# Mutational analysis of a minibinder against a Roadblock/LAMTOR2 domain protein

The target was a bacterial Roadblock/LAMTOR2 domain-containing protein.

Target sequence: MPFKDILKDLSMSAGAAGAIIIDHDGEVVASWASSPEVNIDLIGIHHEIILDIARDAAASLDLSGVKRLAITTDKARLAISTIKEGYCLVICLGRERPIGKALYESEKAIERIEEEMG

Starting binder sequence: MSKETQLLAAILRGYRKLFGITAKIRAFGPDDPILKAPDDEDYEEADRRREEKVADIDRQVEEAVDAEE

The predicted pose of the binder on its target:
Amino acid sequence: MPFKDILKDLSMSAGAAGAIIIDHDGEVVASWASSPEVNIDLIGIHHEIILDIARDAAASLDLSGVKRLAITTDKARLAISTIKEGYCLVICLGRERPIGKALYESEKAIERIEEEMG
Amino acid sequence: MSKETQLLAAILRGYRKLFGITAKIRAFGPDDPILKAPDDEDYEEADRRREEKVADIDRQVEEAVDAEE
């Protein structure tokens, strides 16, 4: 099953505008958007850096790691999740969408993604 | 200042620097209940209740980040 089909299924289940997988170097692995107007690559790029900052800060504070982030701006809501090997998954939602559902559905998608990665 | 506030401030500081906009940040560890199957079928209500419980932390985080500028 290609990554794009997994992202499509996830986005439909979470009511997301789109989703993207980014590798440890910040390169796009796969993406899916609900319409051509949604530039999911532009929206999602660089968010792996934010997850790195979060993990580094947690380590310096002697906290357990950070697995997920939820980011709410004036325009959108993003759910960012850890995938193995330094990859991350970014989901873009409308500001009014519930973050808990997005994070829950992301867990299911990540199991499928990690199986495809081997 | 709590470790949670310090964590969120560090993340927000980086977010503002990288993207030039502000945001509300939530971070979840590997054992966070939000990462488990929800018992509550009304995700909108569950999200609202969670936000009510942590509403004051956003102010603390923003104050911490602003104080360092």

All structures and binding outcomes described here were computed, not measured.

## Variant 1

The predicted change in binding for the binder mutation p.Ala27Thr was a decrease, so the starting design remained the current lead. Ala27, in the binder's strand, lay against target Val66. Threonine met target Leu69 instead, and neighboring binder Phe28 lost its backbone hydrogen bond to target Lys67. The branched side chain may have disturbed the pairing between strands.

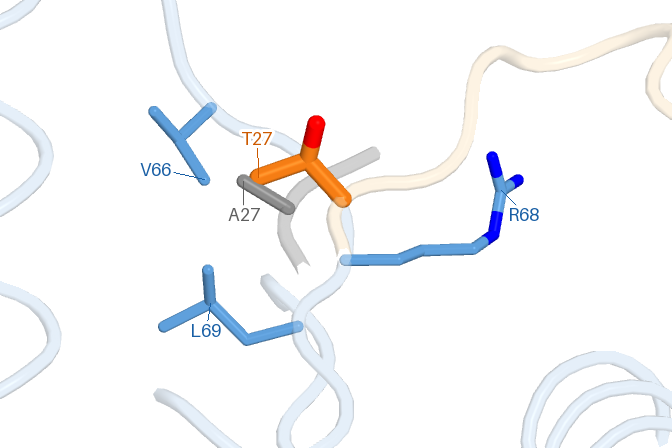
Mutation p.Ala27Thr, with the old side chain gray, the new one orange, and target Val66, Arg68 and Leu69 blue. In every panel, a dashed line is a polar contact in that particular model; the description keeps to bonds found in a majority of the models.

## Variant 2

The p.Phe19Gln variant was predicted to be a far weaker binder than the current lead. Phe19, in the binder's first helix, had covered target His46, His47 and Ile50. With glutamine, no reliable complex emerged, suggesting that this patch needed a nonpolar partner.

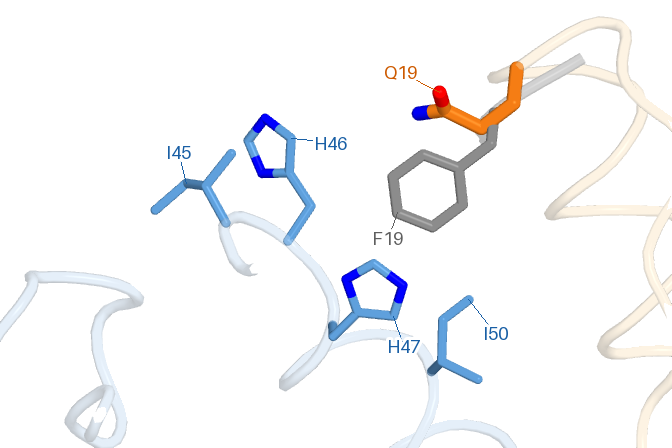
Mutation p.Phe19Gln, overlaid on the earlier pose beside target His46, His47 and Ile50.

## Variant 3

Against the current lead, p.Leu18Ile + p.Phe28Tyr + p.Ala37Asn was predicted to leave binding about unchanged and was not retained. Binder Tyr28 preserved the phenylalanine's contacts, and Asn37 added a hydrogen bond to target Tyr104. Possibly offsetting this, binder residue 18 lost target Ile50, and binder Asp47 lost its salt bridge to target Arg77.

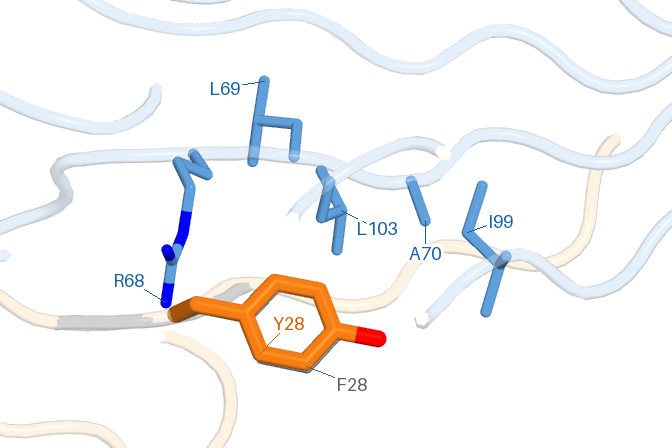
Mutation p.Phe28Tyr with target Arg68, Leu69, Ala70 and Leu103.

## Variant 4

The modelled interaction of p.Lys24Leu + p.Pro38Glu + p.Glu44Leu + p.Glu68Leu lost strength against the current lead. Binder Leu24 kept the backbone hydrogen bond to target Thr72, but Glu38 only grazed target Tyr104, where proline had packed. Contacts with target Val66 and Ile71 also lapsed, although others formed. No single mutation could be blamed.

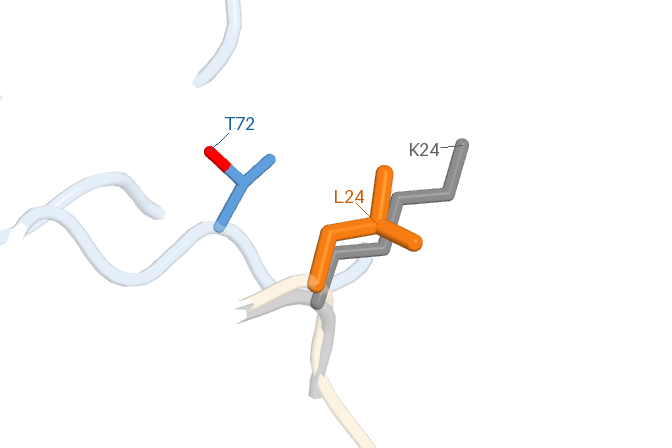
Mutation p.Lys24Leu beside target Thr72.

## Variant 5

For p.Tyr15Trp + p.Arg26Leu + p.Pro30Gln, the computed change in binding was a large decrease. Binder Tyr15 had hydrogen-bonded to target His47 while nestling against Ile50, Ile71 and Thr73. The variant could not be placed with confidence. Tryptophan may have been too bulky, though the other mutations could have contributed.

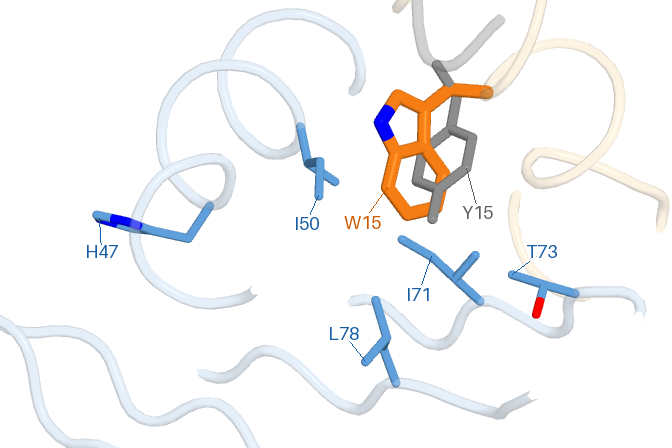
Mutation p.Tyr15Trp among target His47, Ile50, Ile71 and Thr73.

## Variant 6

The p.Gln6Lys + p.Ile11Val + p.Tyr15Lys + p.Ile25Val variant was a much weaker predicted binder than the current lead. Its position on the target was uncertain. Plausibly, lysine at binder position 15 brought charge into a largely nonpolar site, while the valines reached less well toward target Ala54 and Ile71.

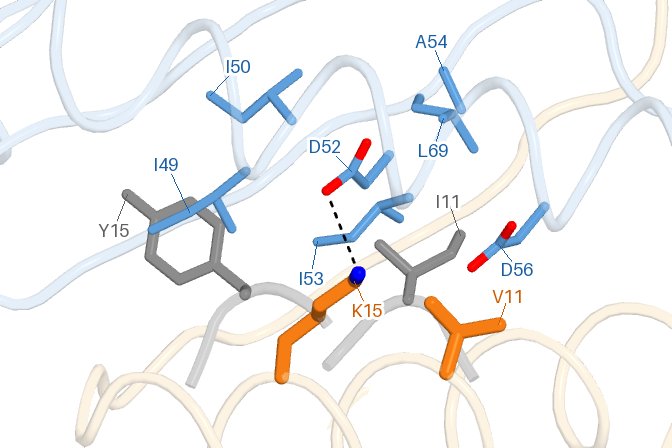
Mutations p.Tyr15Lys and p.Ile11Val with target Ile50, Ile53 and Ala54.

## Variant 7

Relative to the current lead, p.Tyr43Arg was expected to leave binding much the same and was not kept. In the binder's second helix, arginine retained target Gly100 and exchanged target Pro98 and Lys101 for Tyr104. Binder Asp47 lost its contacts with target Arg77 and Pro98, so this region appeared to tolerate rearrangement.

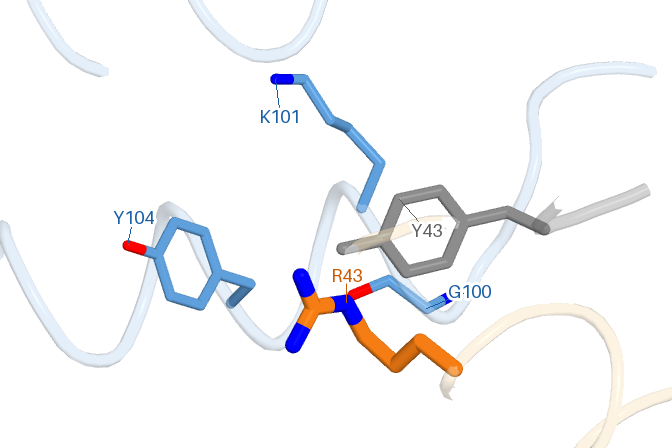
Mutation p.Tyr43Arg near target Gly100, Lys101 and Tyr104, with the old binder overlaid on the new pose.

## Variant 8

The predicted interaction of p.Ile34Val gained strength over the current lead, which this variant replaced. In the binder's loop, isoleucine had touched target Gly100 and Leu103, whereas valine met Arg68, Leu103 and Tyr104. The smaller, still hydrophobic side chain may have let the loop settle better against the target helix.

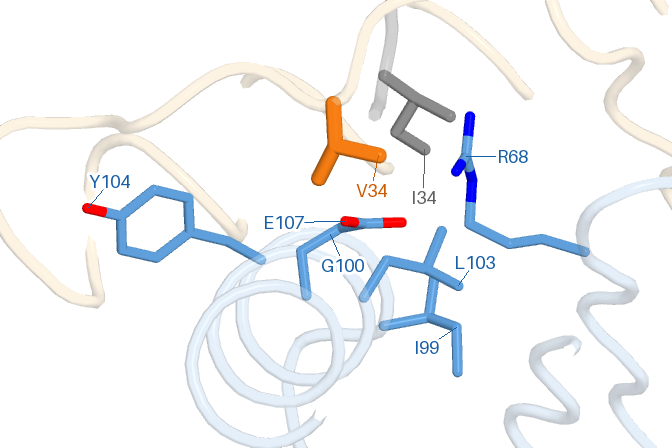
Mutation p.Ile34Val with target Arg68, Gly100, Leu103 and Tyr104.

## Variant 9

The predicted change in binding for p.Leu18Met + p.Leu35Pro + p.Glu44Phe + p.Val54Asn was an increase, and all four mutations were carried forward. Binder Met18 and Phe44 kept their predecessors' partners, and Asn54 made no lasting contact. Binder Pro35 rested on target Gly100 and Leu103, whereas leucine had only brushed Tyr104. Binder Glu51 also gained a salt bridge to target Arg77. Proline may have steadied the loop, but its effect was not isolated.

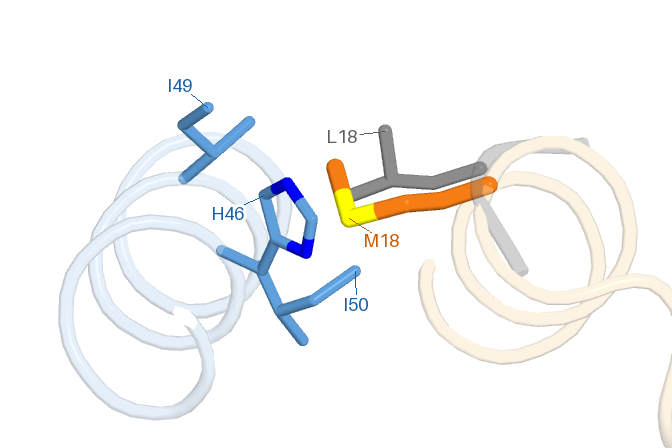
Mutation p.Leu18Met beside target His46, Ile49 and Ile50.

## Variant 10

The p.Ala10Glu + p.Phe19Met + p.Ala23Glu + p.Val34Ala variant was computed to bind far more weakly than the current lead. No dependable arrangement was found. New charges near target Ile53 and Ile71 were possible causes, as was reduced packing at binder positions 19 and 34.

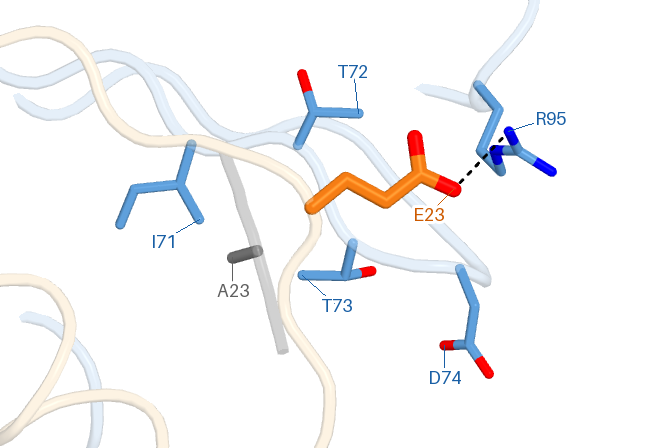
Mutation p.Ala23Glu near target Ile71, Thr72 and Thr73.

## Variant 11

Against the current lead, p.Tyr15Val was predicted to yield a far poorer binder. Valine retained target Ile50 but lost the hydrogen bond to target His47 and the packing against His47, Ile71 and Thr73. Binder Leu7 and Met18 also shed contacts. This single mutation suggested that tyrosine's reach and hydroxyl group helped anchor the first helix.

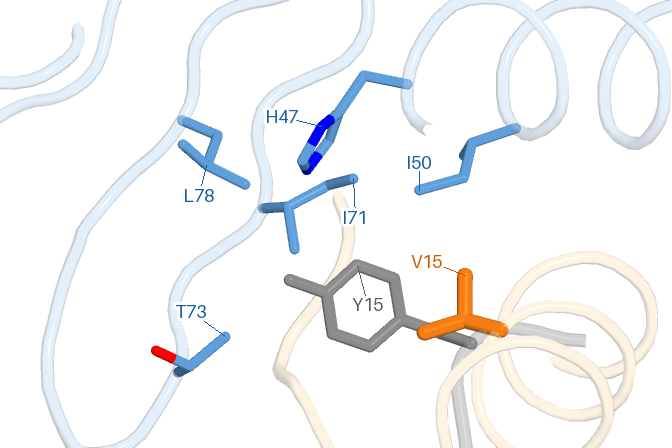
Mutation p.Tyr15Val among target His47, Ile50, Ile71 and Thr73.

## Variant 12

The modelled interaction of p.Lys24Ile + p.Phe28Tyr + p.Tyr43Trp + p.Glu51Asp roughly kept the strength of the current lead, which stayed in place. The strand's backbone hydrogen bonds survived, and both aromatic replacements kept their partners. The shorter binder Asp51 lost the salt bridge to target Arg77 without evident net cost.

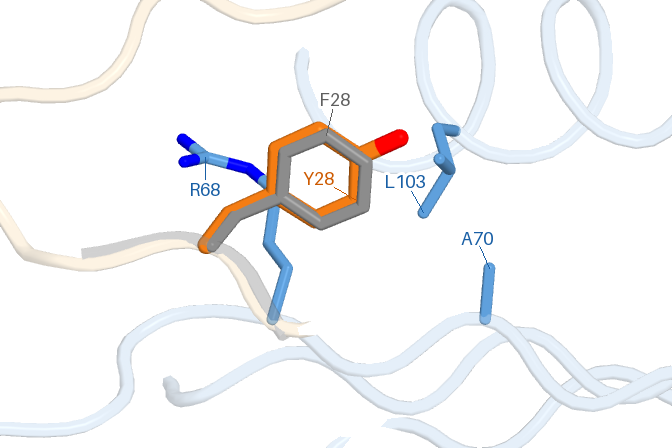
Mutation p.Phe28Tyr with target Arg68, Ala70 and Leu103.

## Variant 13

For p.Ala23Leu + p.Pro35Asp + p.Phe44Leu + p.Arg50Met, predicted binding decreased sharply. Binder Leu23 gained packing against target Ile71 and Thr73, but Asp35 gave up proline's contacts with target Gly100 and Leu103. Binder Leu7, Ile21 and Val34 also lost contacts. A carboxylate probably suited the nonpolar patch poorly, although it was not tested alone.

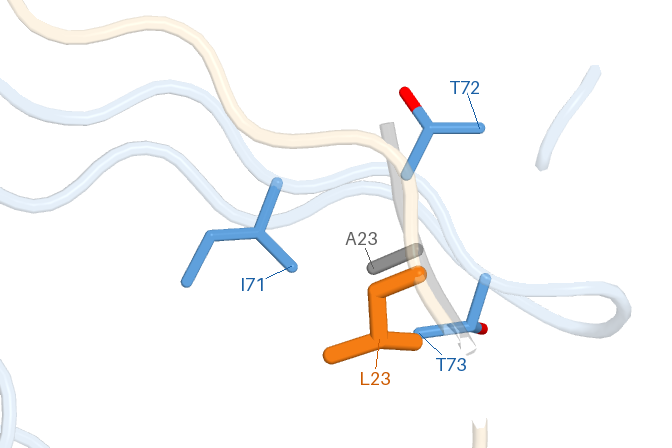
Mutation p.Ala23Leu beside target Ile71, Thr72 and Thr73.

## Variant 14

The p.Gly14Ala variant was essentially no different from the current lead in predicted binding and was not adopted. Alanine's methyl group reached target Ile53, which glycine had scarcely touched, but the added contact brought no apparent benefit.

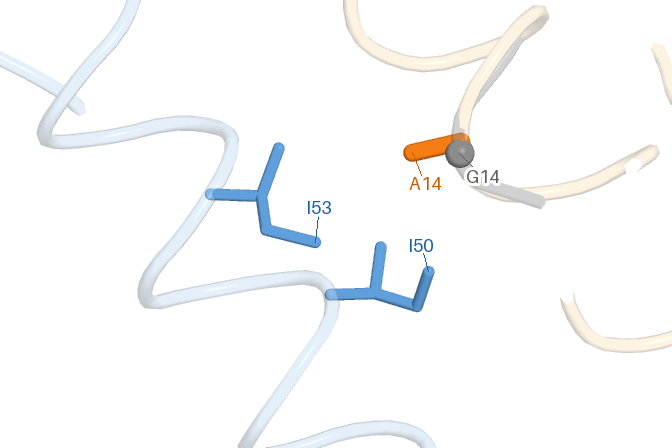
Mutation p.Gly14Ala near target Ile50 and Ile53.

## Variant 15

Compared with the current lead, p.Tyr15Phe + p.Lys36Leu + p.Asp40Gly + p.Tyr43Ala was predicted to give a much poorer binder. Binder Phe15 still met target Ile50, Ile71 and Thr73 but, lacking a hydroxyl, lost the hydrogen bond to His47. Binder Gly40 forfeited a salt bridge to target Lys101, and binder Ala43 lost target Gly100 and Tyr104. Any of these losses could have mattered.

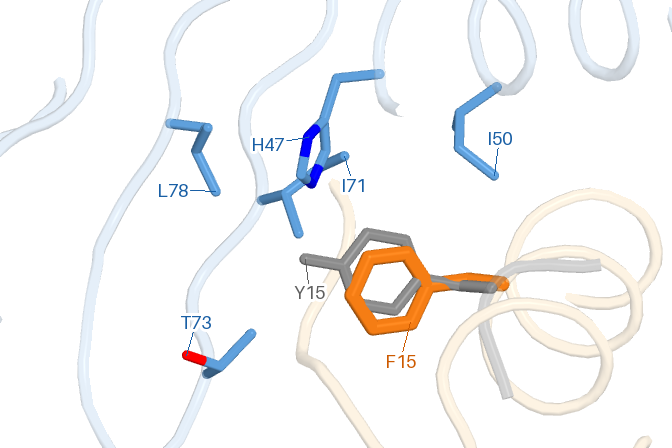
Mutation p.Tyr15Phe among target His47, Ile50, Ile71 and Thr73.

## Variant 16

The computed interaction of p.Leu7Thr + p.Tyr15Asn + p.Tyr43Lys lost a great deal of strength against the current lead. No trustworthy complex resulted. Binder Leu7 had lain against target Ala54, Ala57, Ala58 and Leu63. Smaller polar residues there and at position 15 probably stripped the first helix of hydrophobic support.

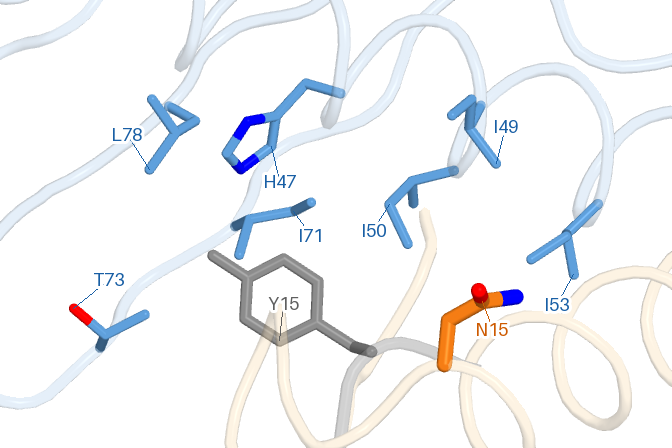
Mutation p.Tyr15Asn, overlaid on the earlier pose near target His47, Ile50 and Ile71.

## Variant 17

The predicted change in binding for p.Phe19Leu + p.Phe28Tyr + p.Phe44Arg was an increase, making this variant the current lead. Binder Leu19 stayed nonpolar but retained only target His46, while binder Tyr28 preserved the existing contacts. Binder Arg44 kept target Pro98 and hydrogen-bonded to the backbone of target Glu96, despite lying near the like-charged Arg97. That bond may have helped, but the contacts did not clearly explain the gain.

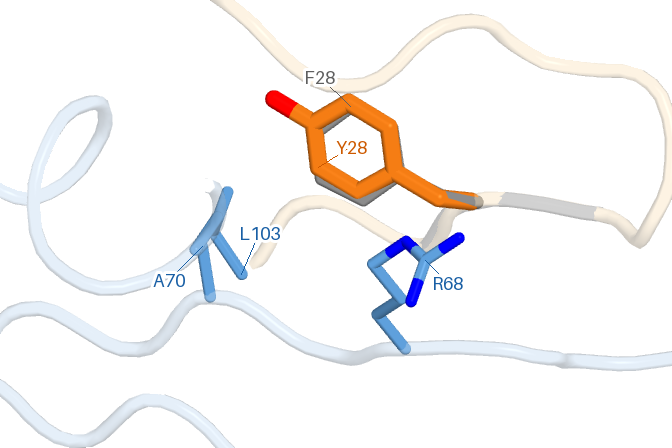
Mutation p.Phe28Tyr beside target Arg68, Ala70 and Leu103.

## Variant 18

The p.Leu7Pro + p.Ile21Leu + p.Lys36Gln variant was predicted to be a far weaker binder than the current lead. Its placement was unresolved. Proline, lacking a backbone amide hydrogen, may have distorted the first helix while removing leucine's packing. Changes opposite target Thr73 and Tyr104 could also have contributed.

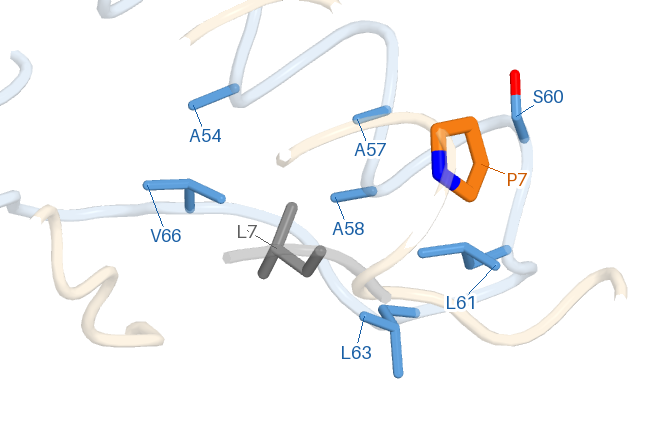
Mutation p.Leu7Pro, overlaid on the earlier pose near target Ala54, Ala57, Ala58 and Leu63.

## The final design and what the predictions favored

Variant 17 was the best design overall, with a confidently modelled interface and far better predicted binding than the start. It carried p.Leu18Met + p.Phe19Leu + p.Phe28Tyr + p.Ile34Val + p.Leu35Pro + p.Glu44Arg + p.Val54Asn.

Final binder sequence: MSKETQLLAAILRGYRKMLGITAKIRAYGPDDPVPKAPDDEDYREADRRREEKNADIDRQVEEAVDAEE

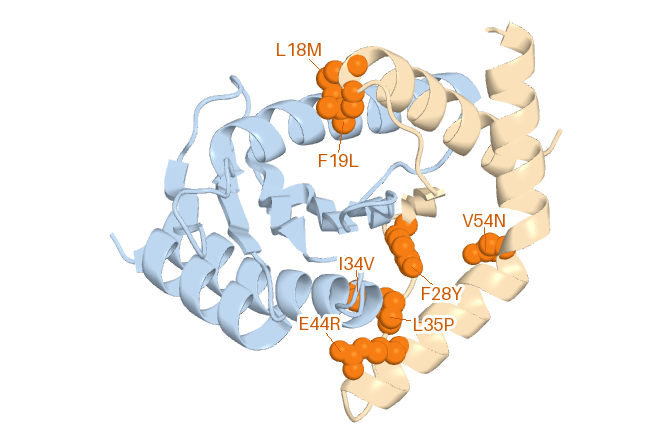
The final complex, with the target pale blue, the binder pale orange and side chains differing from the start as orange spheres.

The predictions favored a first helix with a hydrophobic face, formed by binder Leu7, Ile11 and nonpolar residues at 18 and 19. Binder Tyr15 appeared central, combining ring packing with a hydrogen bond to target His47. Every variant that replaced it fared far worse, though only valine was tested alone.

The binder's strand paired with the target through backbone atoms at 24, 26 and 28. Alanine was favored over threonine at 27, and either phenylalanine or tyrosine served at 28. In the following loop, valine was favored at 34, with less direct support for proline at 35. The second helix accepted several large side chains at 43 and 44, and its acidic residues paired with target Arg77 and Lys101, although individual bridges to Arg77 seemed dispensable.

The predictions argued against replacing binder Tyr15 or placing glutamine at 19. On the evidence of combined mutations only, they also disfavored proline or threonine at 7 and new charges facing the target's nonpolar patches.